A nanobody against a bacterial stage 0 sporulation protein A homolog

The starting design was a 115-residue nanobody seated against helices, loops and a strand in the C-terminal part of its target, a bacterial stage 0 sporulation protein A homolog. Nothing here was measured: all structures and outcomes are computed predictions.

Target sequence: MIRIAIVEDDRHDREALKKCLNRYEKENQMKFSVTEFQDGEDIVTDYTASYDLIILDIEMAFLNGMKAAEKIRELDTNVIIIFITNMPQYAIQGYKVNALDYILKPISYFSFSESMVRALAKVKTPEKEYITIVLKGGKKKLDVARICYVEVQDHVLIYHTLDGDFETKGTMRDTDNQFDPKKYFRCNRCYLVNLEFVETYQGSDIMVNGDTIQVSRSRRKPFLDALNEYMNEVEK

Starting nanobody: QVQLQESGGGLVQAGGSLRLSCAASGSIVSDYPVTWYRQAPGKQREWVATMKSPDKLFYASSVEGRFTLSRDNAKNTVYLQMNSLKPEDTAVYYCNLFTDDDDYWGQGTQVTVSS

Modelled complex:
């Protein structure tokens, strides 16, 4: 199910967009999850990268759509952005935030549907991959994409995730064997790091989701190789 | 202590095949990940393929479908079968064994693919 956000302060324009979306769903036998916002401030507040497509008007009372898109791009480079607005003077600036399309009001269904075809072709549904760990009191399924790094201390594995830290018994060797080296890198005997969450690399240290982790001397060159390969794959 | 020796490089025409070998002593290849890297003149070294276990094989997108990892536990050797070789595959190929404490590298083997 494709998750769409609409950011538009005019109720009639929001309803017109919803009608276009409903018609597209019917004609193409699809179903969308639609979330509505009335201002750019509303969508950027506590933004969690929960959308596949964002449809933005530019002129809004508190945070205009161009500023909202800039803030969103600081946190989410993957979401498809379409501007639908009556303000033609901002078209070039839409390019700077990698907007897919810039459509002038009033919206025709034909122009809307053509933009939707292109948007949906570029929507990438993340592959969901899970691992199961044994906790005190049961089992937990972890989304591999949300694990920032794994640490081992005295035969206890600590999974540092966006959803909190989770401890389980095990070895780093067995754990490392489960992870794709295109996405995860073993920095030393104690740390396995998700390359997506590497923020900085300076000397022997990397910052991963706000934590400092050491890359052992023999691992530094293989780490740079892995990080470069990861960045190349993500840019396509 | 741990020593790795690559072999099987050479000169081959485009479209041809080579089989690289990484033989280990002082450690057992089946206990640890074995990785192939390559470096062409004037370029950064790049990852080629990793064997984490017999059923956990990973390849760079540039070689997937053309290169195949395998191993012979009796000979303590990991192989890289390289098919449909291209001039872009020309490089020195290095084998890496990562124990939990350290990395071990071979001296490299030259692969040259002519047009």
């Amino acid at each position: 199910m494709i998750r769409i956000a609409i950011v538009e302060d005019d109720r009639h324009d929001r309803e017109a967009l919803k009608k276009c979306l409903n018609r597209y769903e019917k004609e193409n036998q699809m179903k969308f999850s639609v979330t509505e916002f009335q201002d750019g401030e509303d969508i950027v507040t506590d933004y969690t990268a929960s959308y596949d497509l964002i449809i933005l008007d530019i002129e809004m009372a508190f945070l205009n759509g161009m500023k909202a898109a800039e803030k969103i791009r600081e946190l989410d480079t993957n979401v498809i952005i379409i501007f639908i607005t009556n303000m033609p003077q901002y078209a070039i600036q839409g390019y700077k935030v990698n907007a897919l399309d810039y459509i002038l009001k009033p919206i025709s269904y034909f122009s809307f549907s053509e933009s939707m075809v292109r948007a949906l072709a570029k929507v990438k549904t993340p592959e969901k991959e899970y691992i199961t760990i044994v906790l005190k009191g049961g089992k937990k399924k972890l989304d591999v994409a949300r694990i920032c790094y794994v640490e081992v201390q005295d035969h206890v594995l600590i999974y540092h995730t966006l959803d909190g830290d989770f401890e389980t018994k095990g070895t780093m060797r067995d754990t490392d064997n489960q992870f794709d080296p295109k996405k995860y890198f073993r920095c030393n005997r104690c740390y396995l790091v998700n390359l997506e969450f590497v923020e900085t690399y300076q000397g022997s240290d990397i910052m991963v989701n706000g934590d400092t982790i050491q890359v052992s001397r023999s691992r530094r060159k293989p780490f740079l190789d892995a990080l470069n390969e990861y960045m190349n794959e993500v840019e396509k | 202590q741990v020593q790795l020796q690559e072999s099987g490089g050479g000169l081959v025409q485009a479209g041809g095949s080579l089989r690289l070998s990484c033989a280990a002593s002082g450690s057992i290849v089946s206990d640890y990940p074995v990785t192939w890297y390559r470096q062409a003149p004037g370029k950064q070294r790049e990852w080629v393929a990793t064997m984490k276990s017999p059923d956990k094989l990973f390849y760079a997108s540039s070689v997937e479908g053309r290169f195949t990892l395998s191993r012979d536990n009796a000979k303590n050797t990991v192989y890289l079968q390289m098919n449909s070789l291209k001039p872009e595959d020309t490089a020195v190929y290095y084998c890496n064994l990562f124990t939990d404490d350290d990395d071990y590298w071979g001296q490299g083997t030259q692969v040259t693919v002519s047009s």

Residues are numbered sequentially along each chain, not by an antibody scheme. The nanobody's acidic third binding loop, CDR3, faced a basic patch. Its Asp100 formed salt bridges with target Arg173 and Arg186, Asp101 with Arg189, and Asp103 with Arg219, while its Phe98 lay against Arg186 and Arg219. Tyr32 in CDR1 rested on target Arg173. In CDR2, Lys52 paired with target Asp176 and Phe58 covered target Asp180 and Pro181. Framework residues, including Arg45, Trp47 and Trp105, extended the interface. Every mutation below was made in the nanobody, on the best version so far, called the working design.

Round 1 combined Asn96Asp and Asp102Asn in CDR3, and the predicted binding outcome, compared with the start, was a wash. Position 96 only grazed target Arg219 in either form. Asp102 had hydrogen bonded to target Ser218, whereas the neutral asparagine hardly reached it. That bond may have mattered little, although the mutations could have offset each other. Neither was kept.

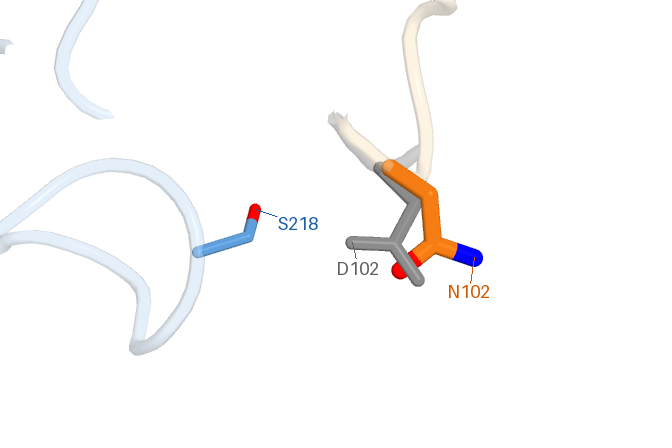
Asp102Asn beside target Ser218, with the old side chain in gray, the new one in orange and the target in blue. Throughout, dashed lines are the polar contacts of just the one model drawn; the text goes by what most predictions agree on, which may be fewer bonds.

Round 2 brought Asp100Trp and Asp103Tyr, which greatly weakened predicted affinity. Asp100 had paired with target Arg173 and Arg186, and Asp103 had engaged Arg219 and Ser218. The variant could not be placed reliably on the target and was dropped. Bulky, neutral rings probably made poor substitutes for carboxylates among these arginines.

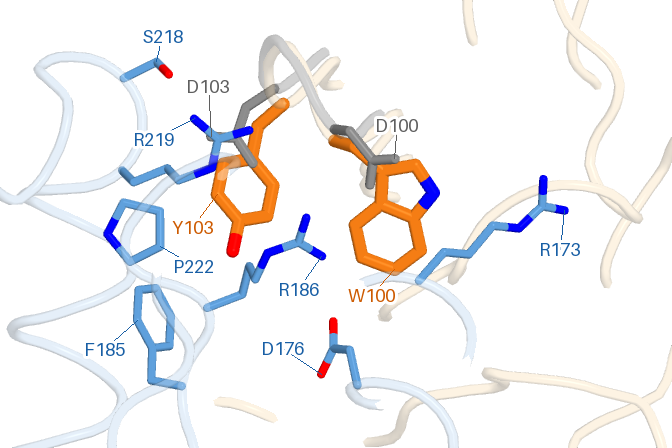
Asp100Trp and Asp103Tyr among target residues including Arg173, Arg186, Ser218 and Arg219.

In round 3, the form with Phe98Asn and Asp101Gly was predicted to perform far worse than the working design. It gave up both the ring lying against target Arg186 and Arg219 and the charge paired with Arg189, and no dependable arrangement emerged. Either loss, or the added flexibility of glycine, could have been responsible.

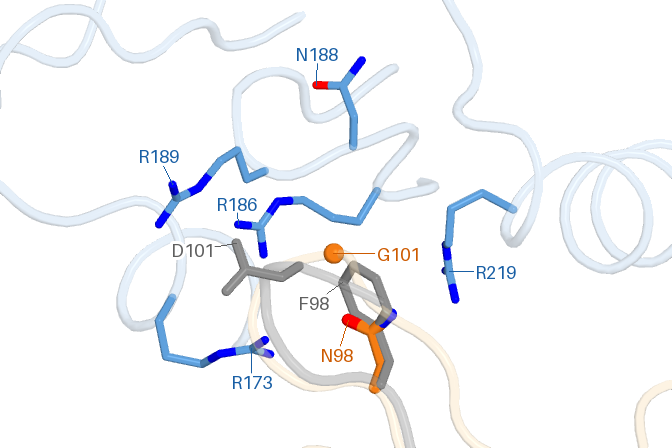
Phe98Asn and Asp101Gly overlaid on the earlier pose, near target Arg186, Arg189 and Arg219.

For Asp100Ser, in round 4, binding was expected to be much weaker than the working design's. Serine can hydrogen bond, but it is short and uncharged and cannot replace the salt bridges to target Arg173 and Arg186. This mutation alone left the nanobody's placement uncertain, suggesting that the negative charge mattered even when no bulk was added.

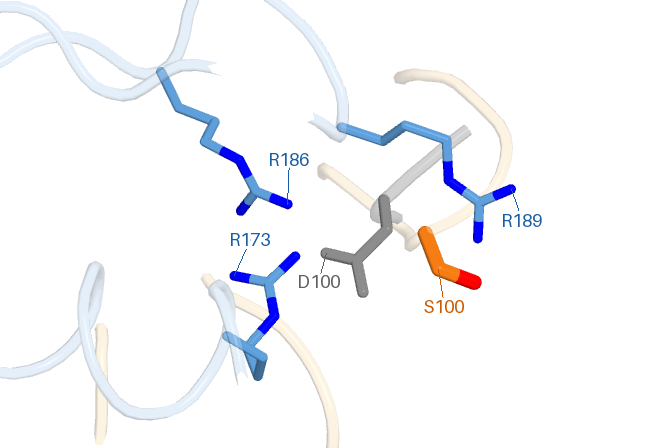
Asp100Ser overlaid on the earlier pose, with target Arg173, Arg186 and Arg189.

Round 5 introduced Asp31Pro in CDR1, and the computed outcome was a gain. Old and new residues alike only brushed target Arg173, so the contacts did not explain it. Proline restricts the backbone and may have steadied the loop. Asp31Pro became part of the working design.

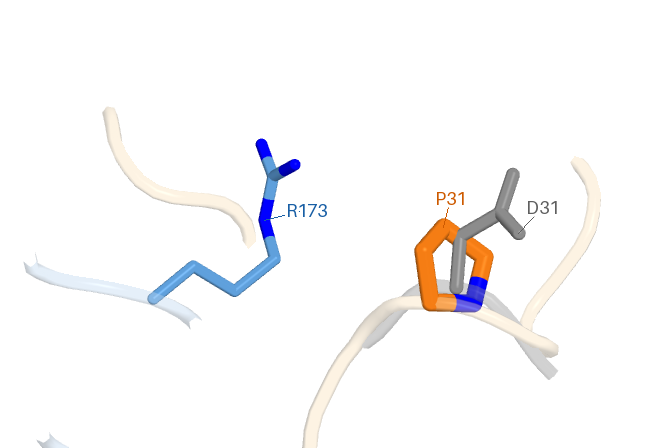
Asp31Pro beside target Arg173.

Round 6 paired Phe58Tyr with Phe98Glu and sharply lowered modelled affinity. The first added a hydroxyl to the ring covering target Asp180 and Pro181, and the second put an acid in place of the ring against Arg186 and Arg219. With no trustworthy structure for the variant, their effects could not be separated, and both were discarded.

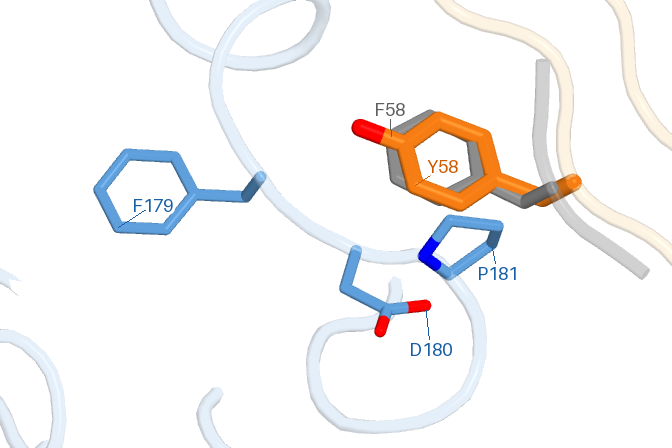
Phe58Tyr with target Phe179, Asp180 and Pro181.

In round 7, the Phe98Trp and Asp100Trp form fared far worse in prediction than the working design. It found no settled position on the target. Losing the salt bridges to target Arg173 and Arg186 may have been enough, as Asp100Ser suggested, so the effect of a larger ring at 98 remained unknown.

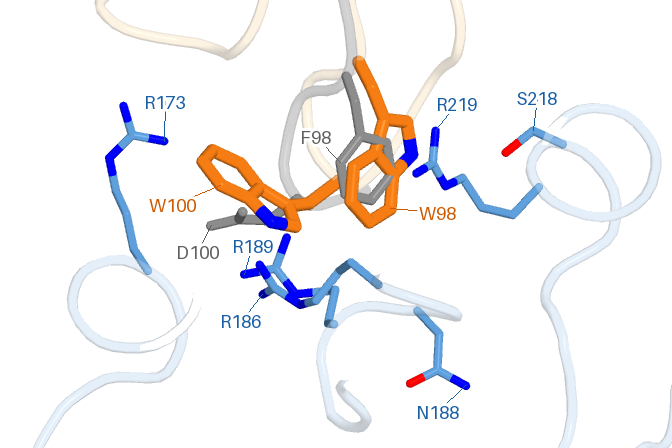
Phe98Trp and Asp100Trp near target Arg173, Arg186, Arg189 and Arg219.

Round 8 tested Tyr32Gly, for which expected binding was much weaker. Tyrosine had rested against target Arg173, and without it the complex was poorly defined. Glycine removes the side chain and loosens the backbone, so either lost contact or an altered CDR1 shape could have contributed.

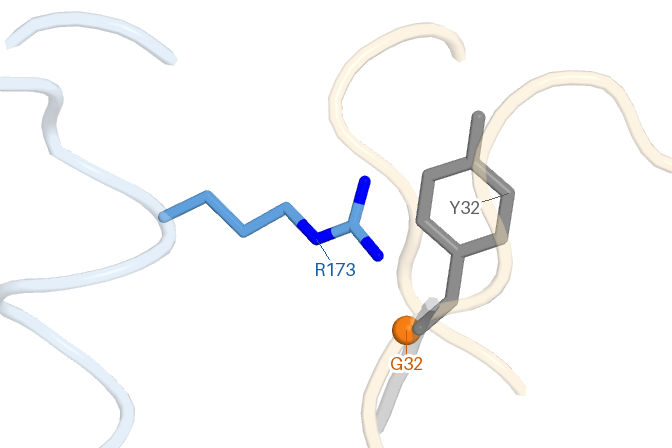
Tyr32Gly beside target Arg173.

For Tyr59Leu and Asp103Asn, in round 9, the predicted outcome was a large loss. Tyr59 in CDR2 had scarcely met target Lys182, while Asp103 had a hydrogen bond to Ser218 and a salt bridge to Arg219. Asparagine keeps roughly the shape of aspartate without its charge, making it the likelier cause, but it was not tested alone and the new contacts were uncertain.

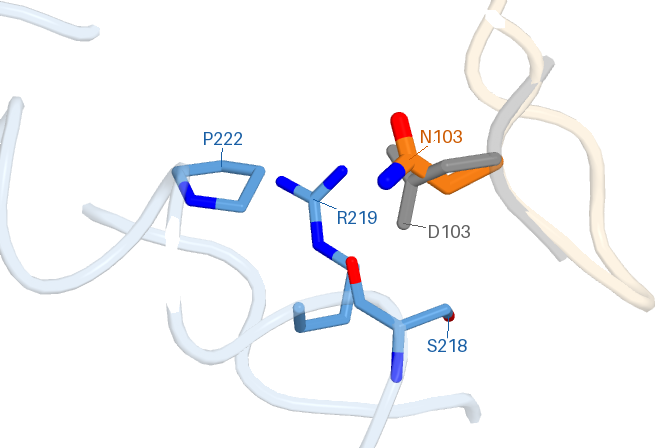
Asp103Asn overlaid on the earlier pose, with target Ser218, Arg219 and Pro222.

Round 10 made the single mutation Phe98Met, which severely reduced computed affinity. Although methionine is also hydrophobic, the variant had no reliable fit. A flat, rigid ring may suit target Arg186 and Arg219 better than a flexible chain does, since aromatic faces interact well with arginine's positive group.

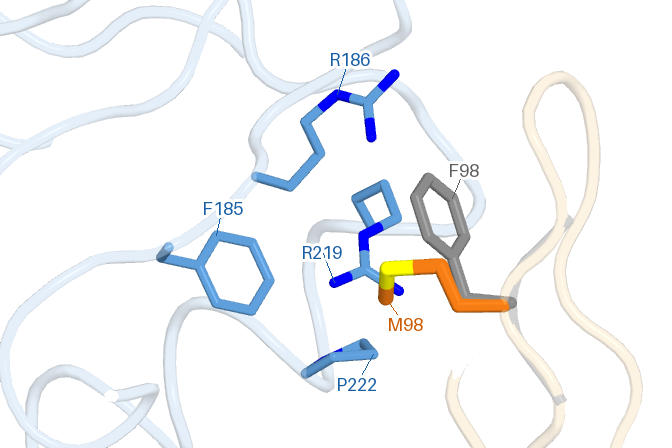
Phe98Met overlaid on the earlier pose, with target Phe185, Arg186, Arg219 and Pro222.

In round 11, the form carrying Tyr32Phe and Asp102Glu was modelled as performing far worse than the working design. One mutation removed the hydroxyl from the ring on target Arg173. The other lengthened an acid that by then only skimmed target Ser218. The variant could not be positioned with confidence, and the old contacts offered no clear reason why such conservative changes cost so much.

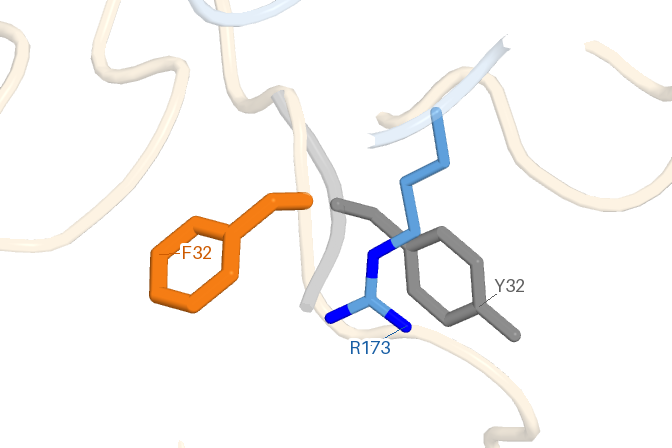
Tyr32Phe beside target Arg173.

For Phe58Asp, in round 12, binding was expected to be far weaker. The ring had covered target Asp180 and Pro181, and no convincing complex formed without it. Aspartate offers little surface to a proline and would bring a negative charge near Asp180, both plausible penalties. The working design still carried only Asp31Pro.

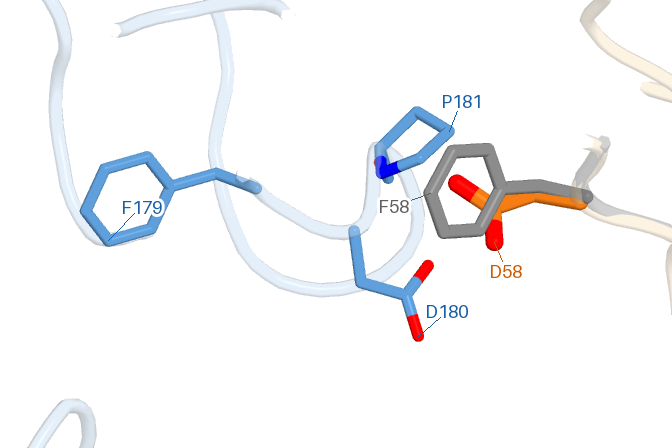
Phe58Asp overlaid on the earlier pose, with target Phe179, Asp180 and Pro181.

Round 13 combined Tyr32His in CDR1 with Lys56His in CDR2, and the predicted outcome was a large gain. His32 touched target Arg173 only lightly, but the neighbouring nanobody residue Pro33 now settled against that arginine. His56 lay against target Asn177, which lysine had hardly reached. The gain may have come from the closer CDR2 contact, the altered fit of CDR1 or both, and it showed that tyrosine at 32 was replaceable. Both mutations were carried forward.

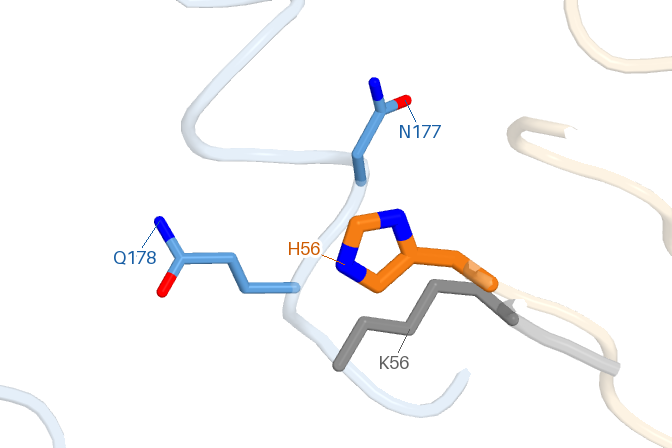
Lys56His with target Asn177 and Gln178.

Round 14 brought Tyr59Arg and Asp103Pro, which greatly weakened predicted affinity. Tyr59 had remained marginal beside target Lys182, whereas Asp103 still bonded to Ser218 and Arg219. Proline cannot make those side-chain bonds and may also have bent CDR3, though the variant's placement was too uncertain to apportion blame.

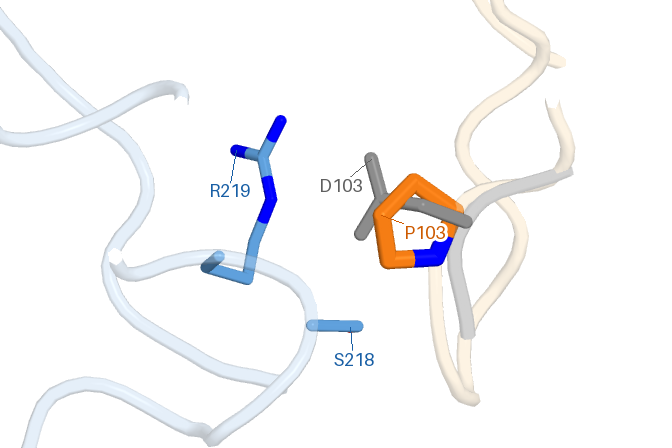
Asp103Pro overlaid on the earlier pose, with target Ser218 and Arg219.

In round 15, the Phe98Glu form was predicted to perform worse than the working design. Glutamate stayed against target Arg219 and gained a salt bridge to it, but lost the ring's contact with Arg186 and came close to the like-charged target Asp176. Nanobody Asp103 also lost its hydrogen bond to target Ser218. These costs apparently outweighed the new charge pair, and Phe98 was retained.

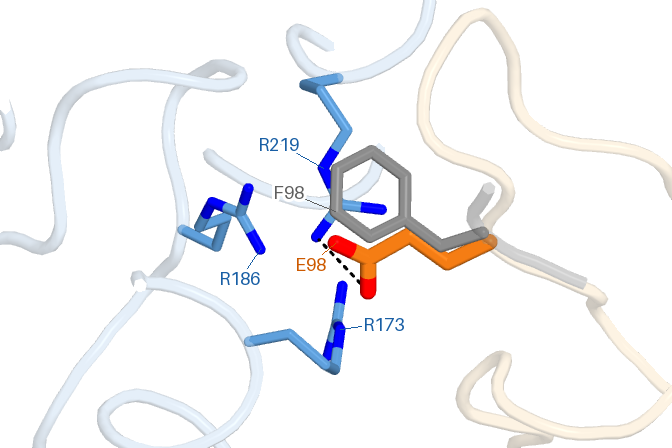
Phe98Glu with target Arg173, Arg186 and Arg219.

The best design overall came from round 13 and carried Asp31Pro, Tyr32His and Lys56His. Its predicted binding was far better than the start's, with moderate confidence in the modelled interface.

Final nanobody: QVQLQESGGGLVQAGGSLRLSCAASGSIVSPHPVTWYRQAPGKQREWVATMKSPDHLFYASSVEGRFTLSRDNAKNTVYLQMNSLKPEDTAVYYCNLFTDDDDYWGQGTQVTVSS

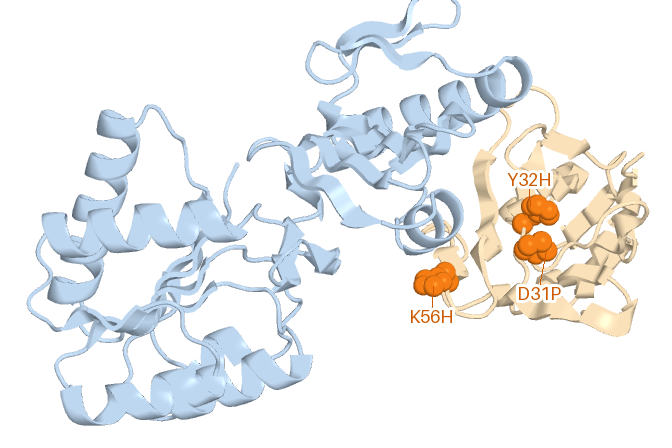
The whole final complex, with the target in pale blue, the nanobody in pale orange and the side chains that differ from the start as orange spheres.

The predictions favor a binder that meets this target's arginines with both acids and an aromatic ring. The clearest cases were Asp100, facing target Arg173 and Arg186, and Phe98, against Arg186 and Arg219. Acids at binder positions 101 and 103, facing target Arg189 and Arg219, also appear worth keeping, although they were only changed alongside other residues. Phe58 was favored over target Asp180 and Pro181. Binder Lys52 and Arg45 kept their salt bridges to target Asp176 and Asp225, and binder Trp47 and Trp105 stayed against target prolines, but none of these was varied.

The predicted gains came outside CDR3, from proline at 31 and from histidines at 32 and 56 taken together. The predictions argue against neutralizing the salt-bridging aspartates, stripping position 32 to glycine, putting an acid at 58, or trading the ring at 98 for a flexible or acidic side chain, even one that makes a salt bridge of its own.